# A minibinder against a helix-turn-helix domain-containing protein

Target, a helix-turn-helix domain-containing protein: MSHRAATEPIGSALRIAPGFSATTVDDETGIETTLDAIYDADAGKYVVTTIVNRAIRPGFDEIALRHTAPQAILQVAVPQCVAVKLDKGWTTISELTQAEGRIIPDWLASEVVKRGTKTERMEVIQILYGASALAGLPPVRTVQVELGVPHRTASDWIGKARAAGYLKGMSYTPGRQADE

Starting binder: SEIEYYASVLLPLIKEAMKQDTSTEENLRKIAREIRDEFKEIVGVPEDIRVGAHIKRRKDKLIVKAQVGNLVFIFEVDIKTKEVFFRKVVEVNF

This is the structural model for those sequences.
């Protein structure tokens, strides 16, 4: 059910939803935010097209009503928008991390690090890069944690996957990110 | 509401689960699975509604995300005090 919205291929083992709507309620501030976003292939990311902030209780935070932190919403919503094909079929990144605590199974991570072919490794890098970059999360750190490799190795493998064309449509700009 | 109910069930489950050893990623994954399974048992969520949980360490905090269908509940746990705070809920639609 949840992966059905991920109708658009973006890689050999990745699909994404072309757009989504997310509503968040912040308990501390009393502000409801509704955000609409669409995937922009030229930008390689989800672009926010609408933001609506609404006070939902007395004593709401007026400063929060006037300001938005859309990146925090994207970090939570986008993992539901991205699906990966593994040996059991299509599943969302959100489902994988919440079911297994990780995106890439331990056996596959070990196999790719120790004995994976160039193509197999690049496909895993594509999955990890797409799952992180599209959500505005750091891809090098994601590769490091998921594969258990040093920063230099993760950076090198990402660079090789990019040079081979595996990362088309996926962009990451380092910057301030809202903590969860 | 349904959101208030789910949060009210999750909060004590997370508080109890955080009494376990949270120092390793393997233990965090085990704890997340326990929270998921206990929540499903208490609420009786239909089998076609996906329920999941994930715990991530961020500095001096643990961030607990519990997904019920298209809702993601976000809790924050202070590692030292074991205090648990409900922070926000996010609903995603397509």
């Amino acid at each position: 059910m949840s992966h059905r919205a991920a109708t658009e291929p973006i890689g050999s083992a990745l699909r994404i939803a072309p757009g989504f709507s997310a509503t968040t309620v912040d308990d501390e501030t009393g502000i409801e935010t509704t955000l609409d976003a669409i995937y922009d292939a030229d930008a390689g990311k989800y672009v926010v097209t609408t933001i609506v902030n609404r006070a939902i209780r007395p004593g709401f935070d007026e400063i929060a009503l006037r300001h938005t932190a859309p990146q925090a919403i994207l970090q939570v919503a986008v993992p539901q928008c991205v699906a990966v094909k593994l040996d059991k079929g299509w599943t969302t990144i959100s489902e994988l991390t919440q079911a297994e605590g990780r995106i890439i199974p331990d056996w596959l991570a070990s196999e790719v690090v120790k004995r994976g072919t160039k193509t197999e490794r690049m496909e895993v890098i594509q999955i990890l890069y797409g799952a992180s970059a599209l959500a505005g999360l750091p891809p090098v750190r994601t590769v490091q944690v998921e594969l258990g490799v040093p920063h230099r190795t993760a950076s090198d493998w990402i660079g090789k996957a990019r040079a081979a064309g595996y990362l088309k449509g996926m962009s990451y700009t380092p910057g301030r990110q809202a903590d969860e | 509401s349904e959101i208030e109910y789910y949060a009210s069930v999750l909060l004590p489950l997370i508080k109890e689960a955080m009494k376990q050893d949270t120092s390793t990623e393997e233990n965090l994954r085990k704890i997340a699975r326990e929270i998921r399974d206990e929540f499903k048992e208490i609420v009786g969520v239909p089998e076609d509604i996906r329920v999941g949980a994930h715990i991530k360490r961020r500095k001096d905090k643990l961030i607990v995300k519990a997904q019920v269908g298209n809702l993601v509940f976000i809790f924050e746990v202070d590692i030292k005090t074991k205090e648990v705070f409900f922070r926000k809920v996010v609903e995603v639609n397509f």

All structures and binding outcomes described here were predicted by computation, not measured.

## The first strand and the C-terminus

The first variant carried His54Tyr, in the binder's first strand, where histidine lay against target Thr97, Gln98 and Gly101. Predicted affinity stayed about level with the starting design, which was kept. Tyrosine touched the same three residues, suggesting that either ring suited this surface.

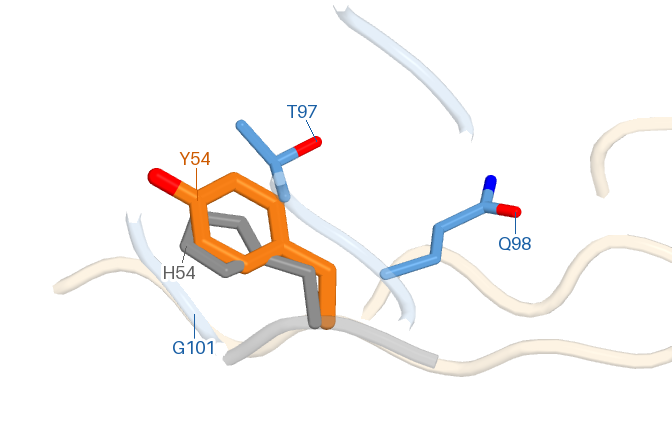
His54Tyr beside target Thr97, Gln98 and Gly101, with the old side chain gray, the new one orange and target residues blue. Dashes in these pictures mark polar contacts in a single prediction; the discussion ignores those that don't recur across predictions.

Lys88Val and Phe94Trp came together. In the binder's fourth strand, Lys88 only grazed target Thr24, Val25 and Asp26, while the terminal Phe94 nestled among target Ala5, Ala17, Phe20 and Cys81. Next to the starting design, the variant was predicted to bind about equally well, and it was set aside. Val88 rested on target Asp26, and Trp94 traded target Ala17 and Phe20 for Met1. Some contacts elsewhere lapsed, so gains and losses may have balanced.

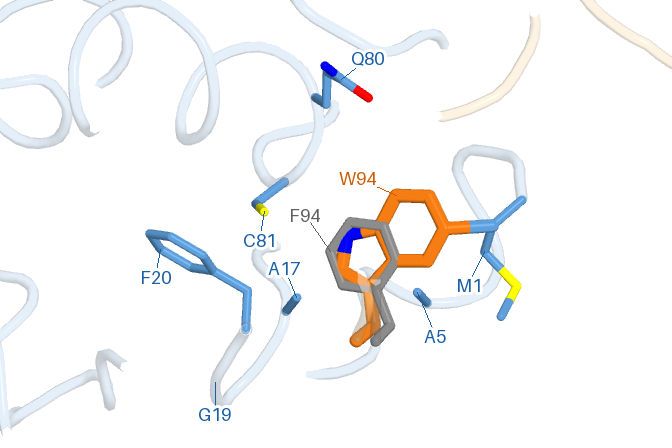
Phe94Trp with target Met1, Ala5, Ala17, Phe20 and Cys81.

Ala53Gln lengthened a first-strand residue that scarcely reached target Gln98. In the modelled complex this was an affinity-neutral change, and it was not kept. Glutamine engaged Gln98 no more than alanine had, so it apparently added little. Binder His54 and Gln67 lost some contacts without evident cost.

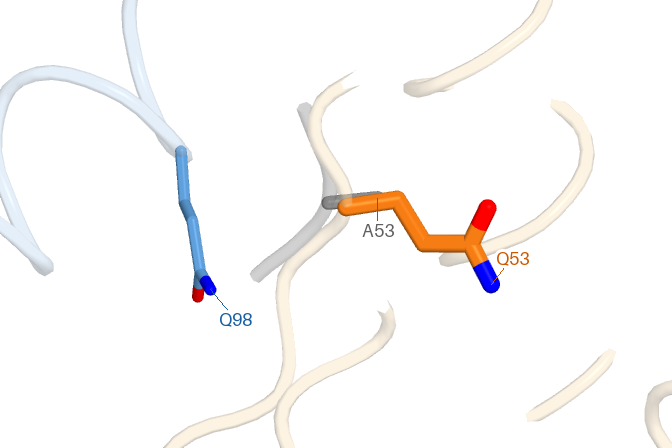
Ala53Gln beside target Gln98.

## The loop at position 50 and the paired strands

Arg50Tyr replaced a binder loop arginine that leaned on target Glu95 and formed a salt bridge with it. Predicted binding after the replacement was improved, and this became the best design so far. Tyrosine hydrogen-bonded to the backbone of Glu95 and lay across both that residue and target Gln98. Broader coverage of the target helix probably outweighed the loss of the salt bridge and of some contacts elsewhere.

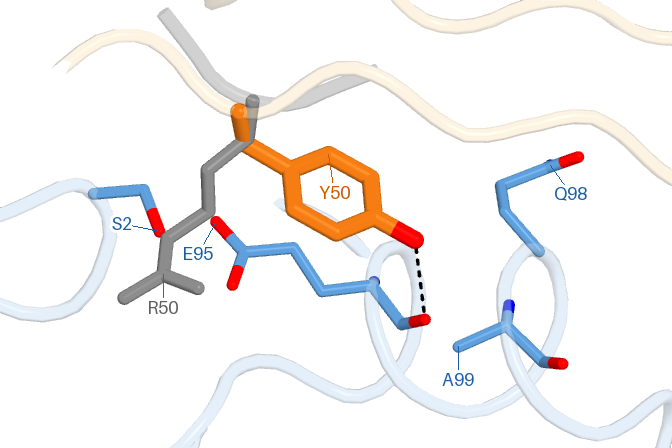
Arg50Tyr with target Ser2, Glu95, Gln98 and Ala99.

Phe86Tyr and Val89Tyr both altered the binder's fourth strand, which paired with a target strand. Phe86 had touched target Asp27, and Val89 had met target Val25 through packing and a backbone hydrogen bond. When both replacements were introduced, computed binding improved, and both were carried forward. The tyrosines kept those packing partners, while the backbone hydrogen bond at position 89 now went to target Thr24. Larger side chains may have covered the target strand better, but neither replacement could be credited alone.

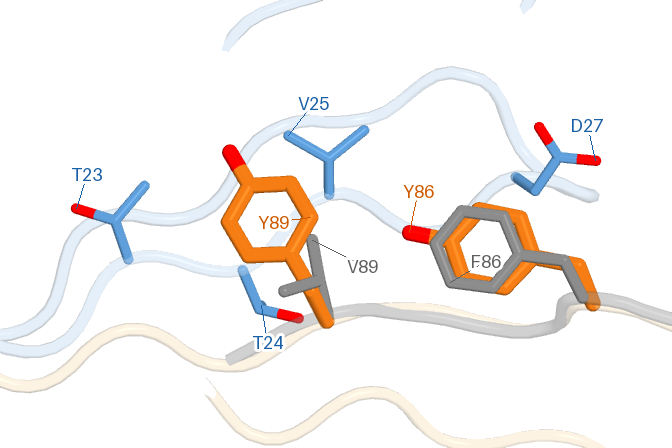
Val89Tyr and Phe86Tyr along target Thr23, Thr24, Val25 and Asp27.

## Lysines of the binder's sheet

Lys88Ala shortened a binder lysine that, in the best design so far, formed a salt bridge with target Asp26. Introducing it greatly decreased predicted affinity, and lysine stayed. The variant could not be placed reliably on the target, so its contacts were unknown. Losing the charge pair may have mattered, although valine had been tolerated alongside Phe94Trp before that bridge appeared. Alanine also offers less bulk than either residue and favors strands less than valine does.

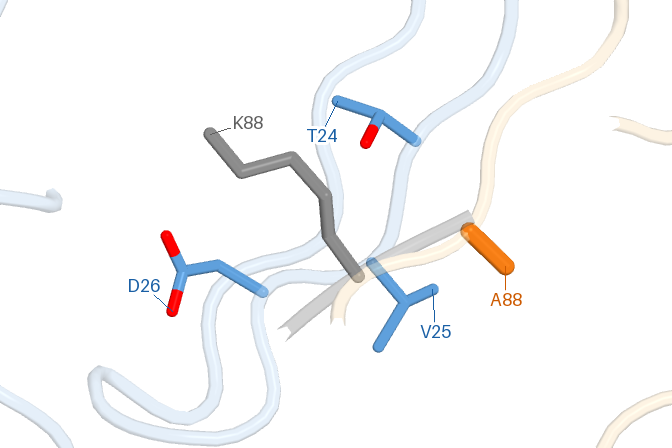
Lys88Ala, laid onto the earlier design's pose, with target Thr24, Val25 and Asp26.

Lys65Arg changed a second-strand residue that only brushed target Val76 and Gln98. Predicted affinity diminished relative to the best design so far, and the variant was dropped. Arginine formed a salt bridge with the target's terminal Glu180, while binder Tyr50 moved its hydrogen bond from target Glu95 to Gln98. These contacts did not explain the decline.

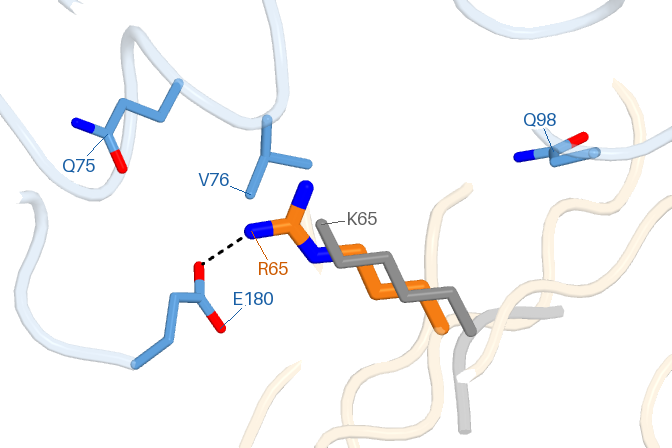
Lys65Arg with target Gln75, Val76, Gln98 and Glu180.

## The hydrophobic patch and the fourth strand

Val90Ala was combined with Phe94Tyr. Binder Val90 had rested on target Val76, and Phe94 on the patch formed by target Ala5, Ala17, Phe20 and Cys81. Next to the best design so far, this variant was predicted to bind far worse and was discarded. Ala90 touched target Thr24 instead of Val76, Tyr94 exchanged target Ala17 for Ser2, and binder Val92 lost target Phe20. Reduced hydrophobic packing, a hydroxyl in nonpolar surroundings, or both could have been responsible.

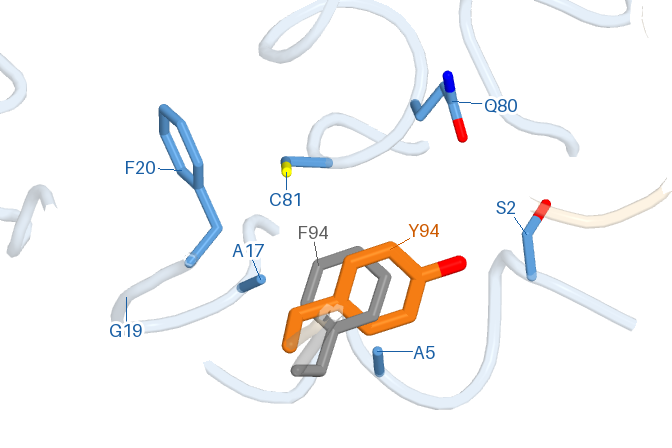
Phe94Tyr among target Ser2, Ala5, Ala17, Phe20 and Cys81.

Tyr50Gly and Phe94Ile replaced two binder rings, one lying on target Glu95 and Gln98, the other on the same hydrophobic patch. Together they were an affinity-reducing change in the model, and neither was kept. Gly50 made no lasting contact, while Ile94 gained target Gln80 but lost Ala17 and Phe20. Both sites probably suffered from the smaller side chains, though their shares could not be separated.

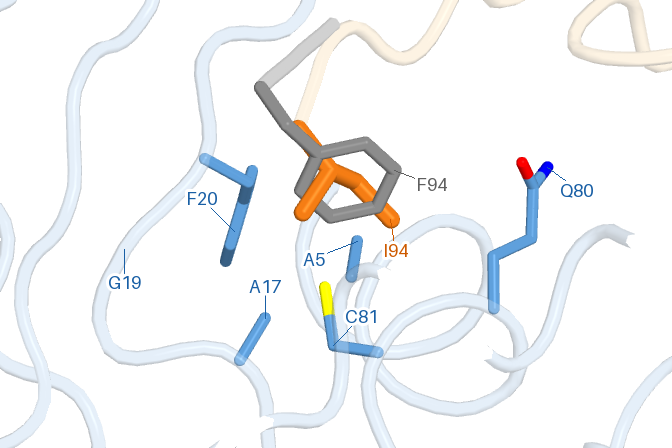
Phe94Ile among target Ala5, Ala17, Phe20, Gln80 and Cys81.

Lys65Gln was paired with Tyr89Gln. Binder Lys65 had lain at the fringe of target Val76 and Gln98, while Tyr89 had covered target Val25 and made a backbone hydrogen bond to Thr24. Expected binding after these replacements was sharply reduced, and the pair was dropped. Gln65 remained marginal, Gln89 kept both partners and added a backbone bond to Val25, and binder Gln67 switched a hydrogen bond from target Ser94 to Gln98. Glutamine may have shielded Val25 less well than a ring, but the contacts did not account for so large a loss.

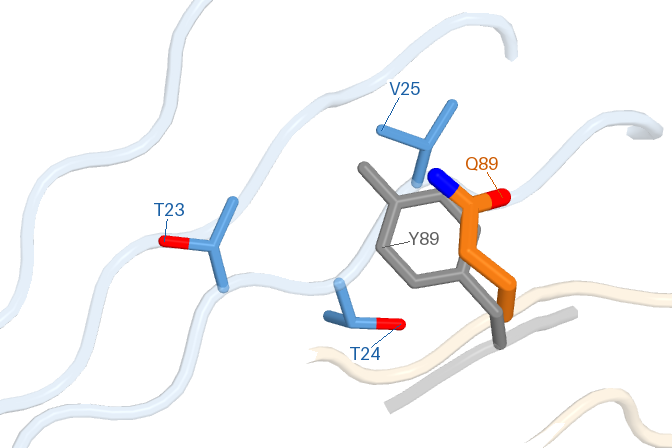
Tyr89Gln beside target Thr23, Thr24 and Val25.

Arg87Met and Val92Met both lay in the fourth strand. Binder Arg87 had paired its backbone with target Asp27 and its charge with Glu28, while Val92 had fitted against target Phe20, Ala77 and Gln80. When the methionines were introduced, predicted binding declined, so neither was retained. Met87 kept the backbone pairing without the salt bridge, and Met92 touched the same residues as valine. The lost charge was a plausible cause, although crowding at position 92 could not be excluded.

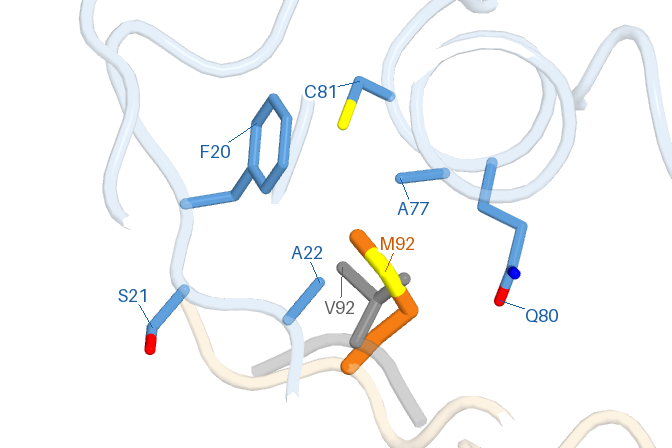
Val92Met with target Phe20, Ala77, Gln80 and Cys81.

Tyr89Asp put an acid in place of the binder ring that covered target Val25. Introducing it decreased computed affinity, and tyrosine stayed. Aspartate made backbone hydrogen bonds to target Thr24 and Val25 but no longer packed against the valine, and binder Tyr86 lost target Asp27. As with glutamine, backbone bonding seemed insufficient without a nonpolar surface. The target's acidic stretch from Asp26 to Glu28 may also have repelled the new charge.

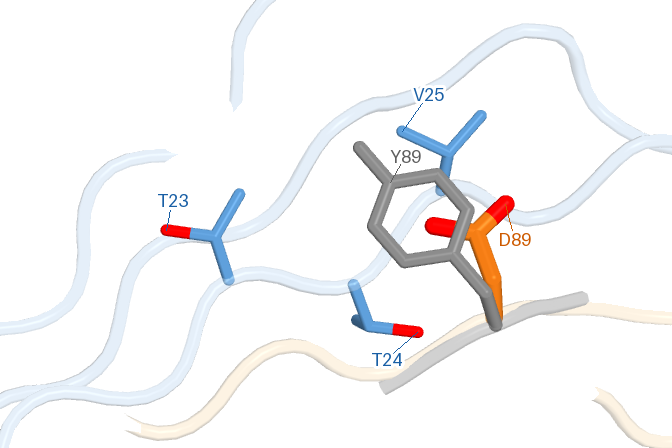
Tyr89Asp beside target Thr23, Thr24 and Val25.

## The target helix around Glu95 and Gln98

Tyr50Phe removed the hydroxyl from the binder tyrosine that lay on target Glu95 and Gln98 and hydrogen-bonded to the Glu95 backbone. Predicted affinity improved over the best design so far, and the replacement was carried forward. Phenylalanine gave up that bond but extended its packing to target Ala99. Binder Ala53 gained a backbone hydrogen bond with target Gln98, binder Gln67 also bonded to Gln98, and binder His54 regained target Thr97. The plain ring may have let this whole region settle closer to the helix.

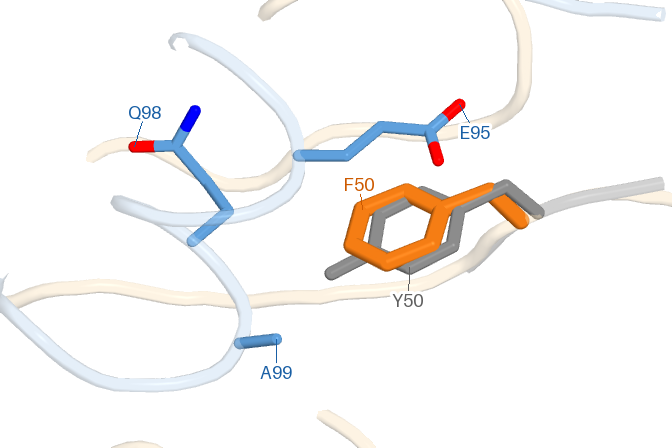
Tyr50Phe against target Glu95, Gln98 and Ala99.

Phe50His came with Lys65Thr. Binder Phe50 had spanned target Glu95, Gln98 and Ala99, whereas Lys65 had hardly reached target Val76 and Gln98. Next to the best design so far, the variant was predicted to bind worse and was not kept. His50 touched only Glu95, and Thr65 hydrogen-bonded to Gln98 as binder Gln67 ceased to. The smaller, more polar ring probably covered the helix less well, though threonine may have contributed.

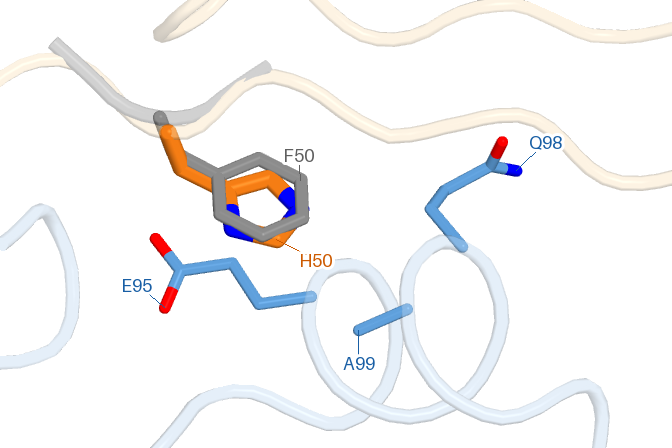
Phe50His against target Glu95, Gln98 and Ala99.

Phe50Lys exchanged that same ring, with its three helix partners, for a flexible cation. In the modelled complex this was a strongly affinity-reducing change, and phenylalanine stayed. Lysine touched only target Glu95, without a salt bridge, while binder His54 lost target Thr97 and binder Gln67 lost its hydrogen bond to target Gln98. Taken with the other residues tried here, this suggested that a broad aromatic face mattered more than positive charge.

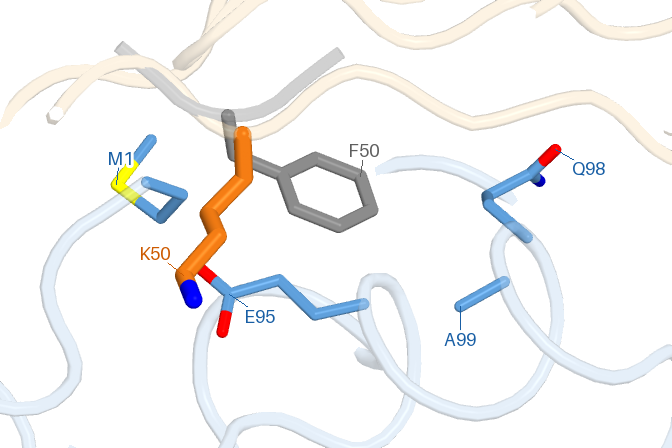
Phe50Lys with target Met1, Glu95, Gln98 and Ala99.

## The whole interface

The best design overall differed from the start by Arg50Phe, Phe86Tyr and Val89Tyr, and was predicted to bind far better, with a confidently modelled interface.

Its sequence: SEIEYYASVLLPLIKEAMKQDTSTEENLRKIAREIRDEFKEIVGVPEDIFVGAHIKRRKDKLIVKAQVGNLVFIFEVDIKTKEVFYRKYVEVNF

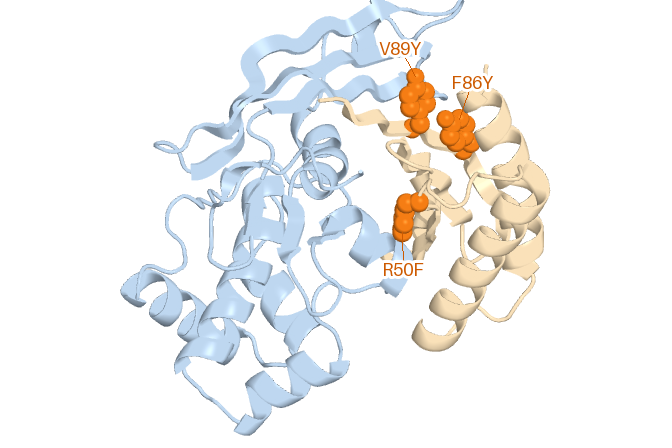
The final complex, with the target pale blue, the binder pale orange and side chains that differ from the start as orange spheres.

The predictions favored a binder whose fourth strand paired its backbone with the target from Ser21 to Asp27. Along that strand they favored tyrosines at 86 and 89, tested as a pair, and positive side chains at 87 and 88 facing target Glu28 and Asp26. Binder Val90, Val92 and Phe94 supplied hydrophobic packing, and no variant that altered them came out ahead. Against the target helix, phenylalanine was the preferred residue at binder position 50, supported by Ala53, His54 and Gln67.

The predictions disfavored small or charged residues at binder position 50, alanine at 88 and aspartate at 89, as well as every variant that replaced Lys65. Overall, they favored close nonpolar coverage around the paired strands and the helix, and an added hydrogen bond or salt bridge was no guarantee of better predicted binding.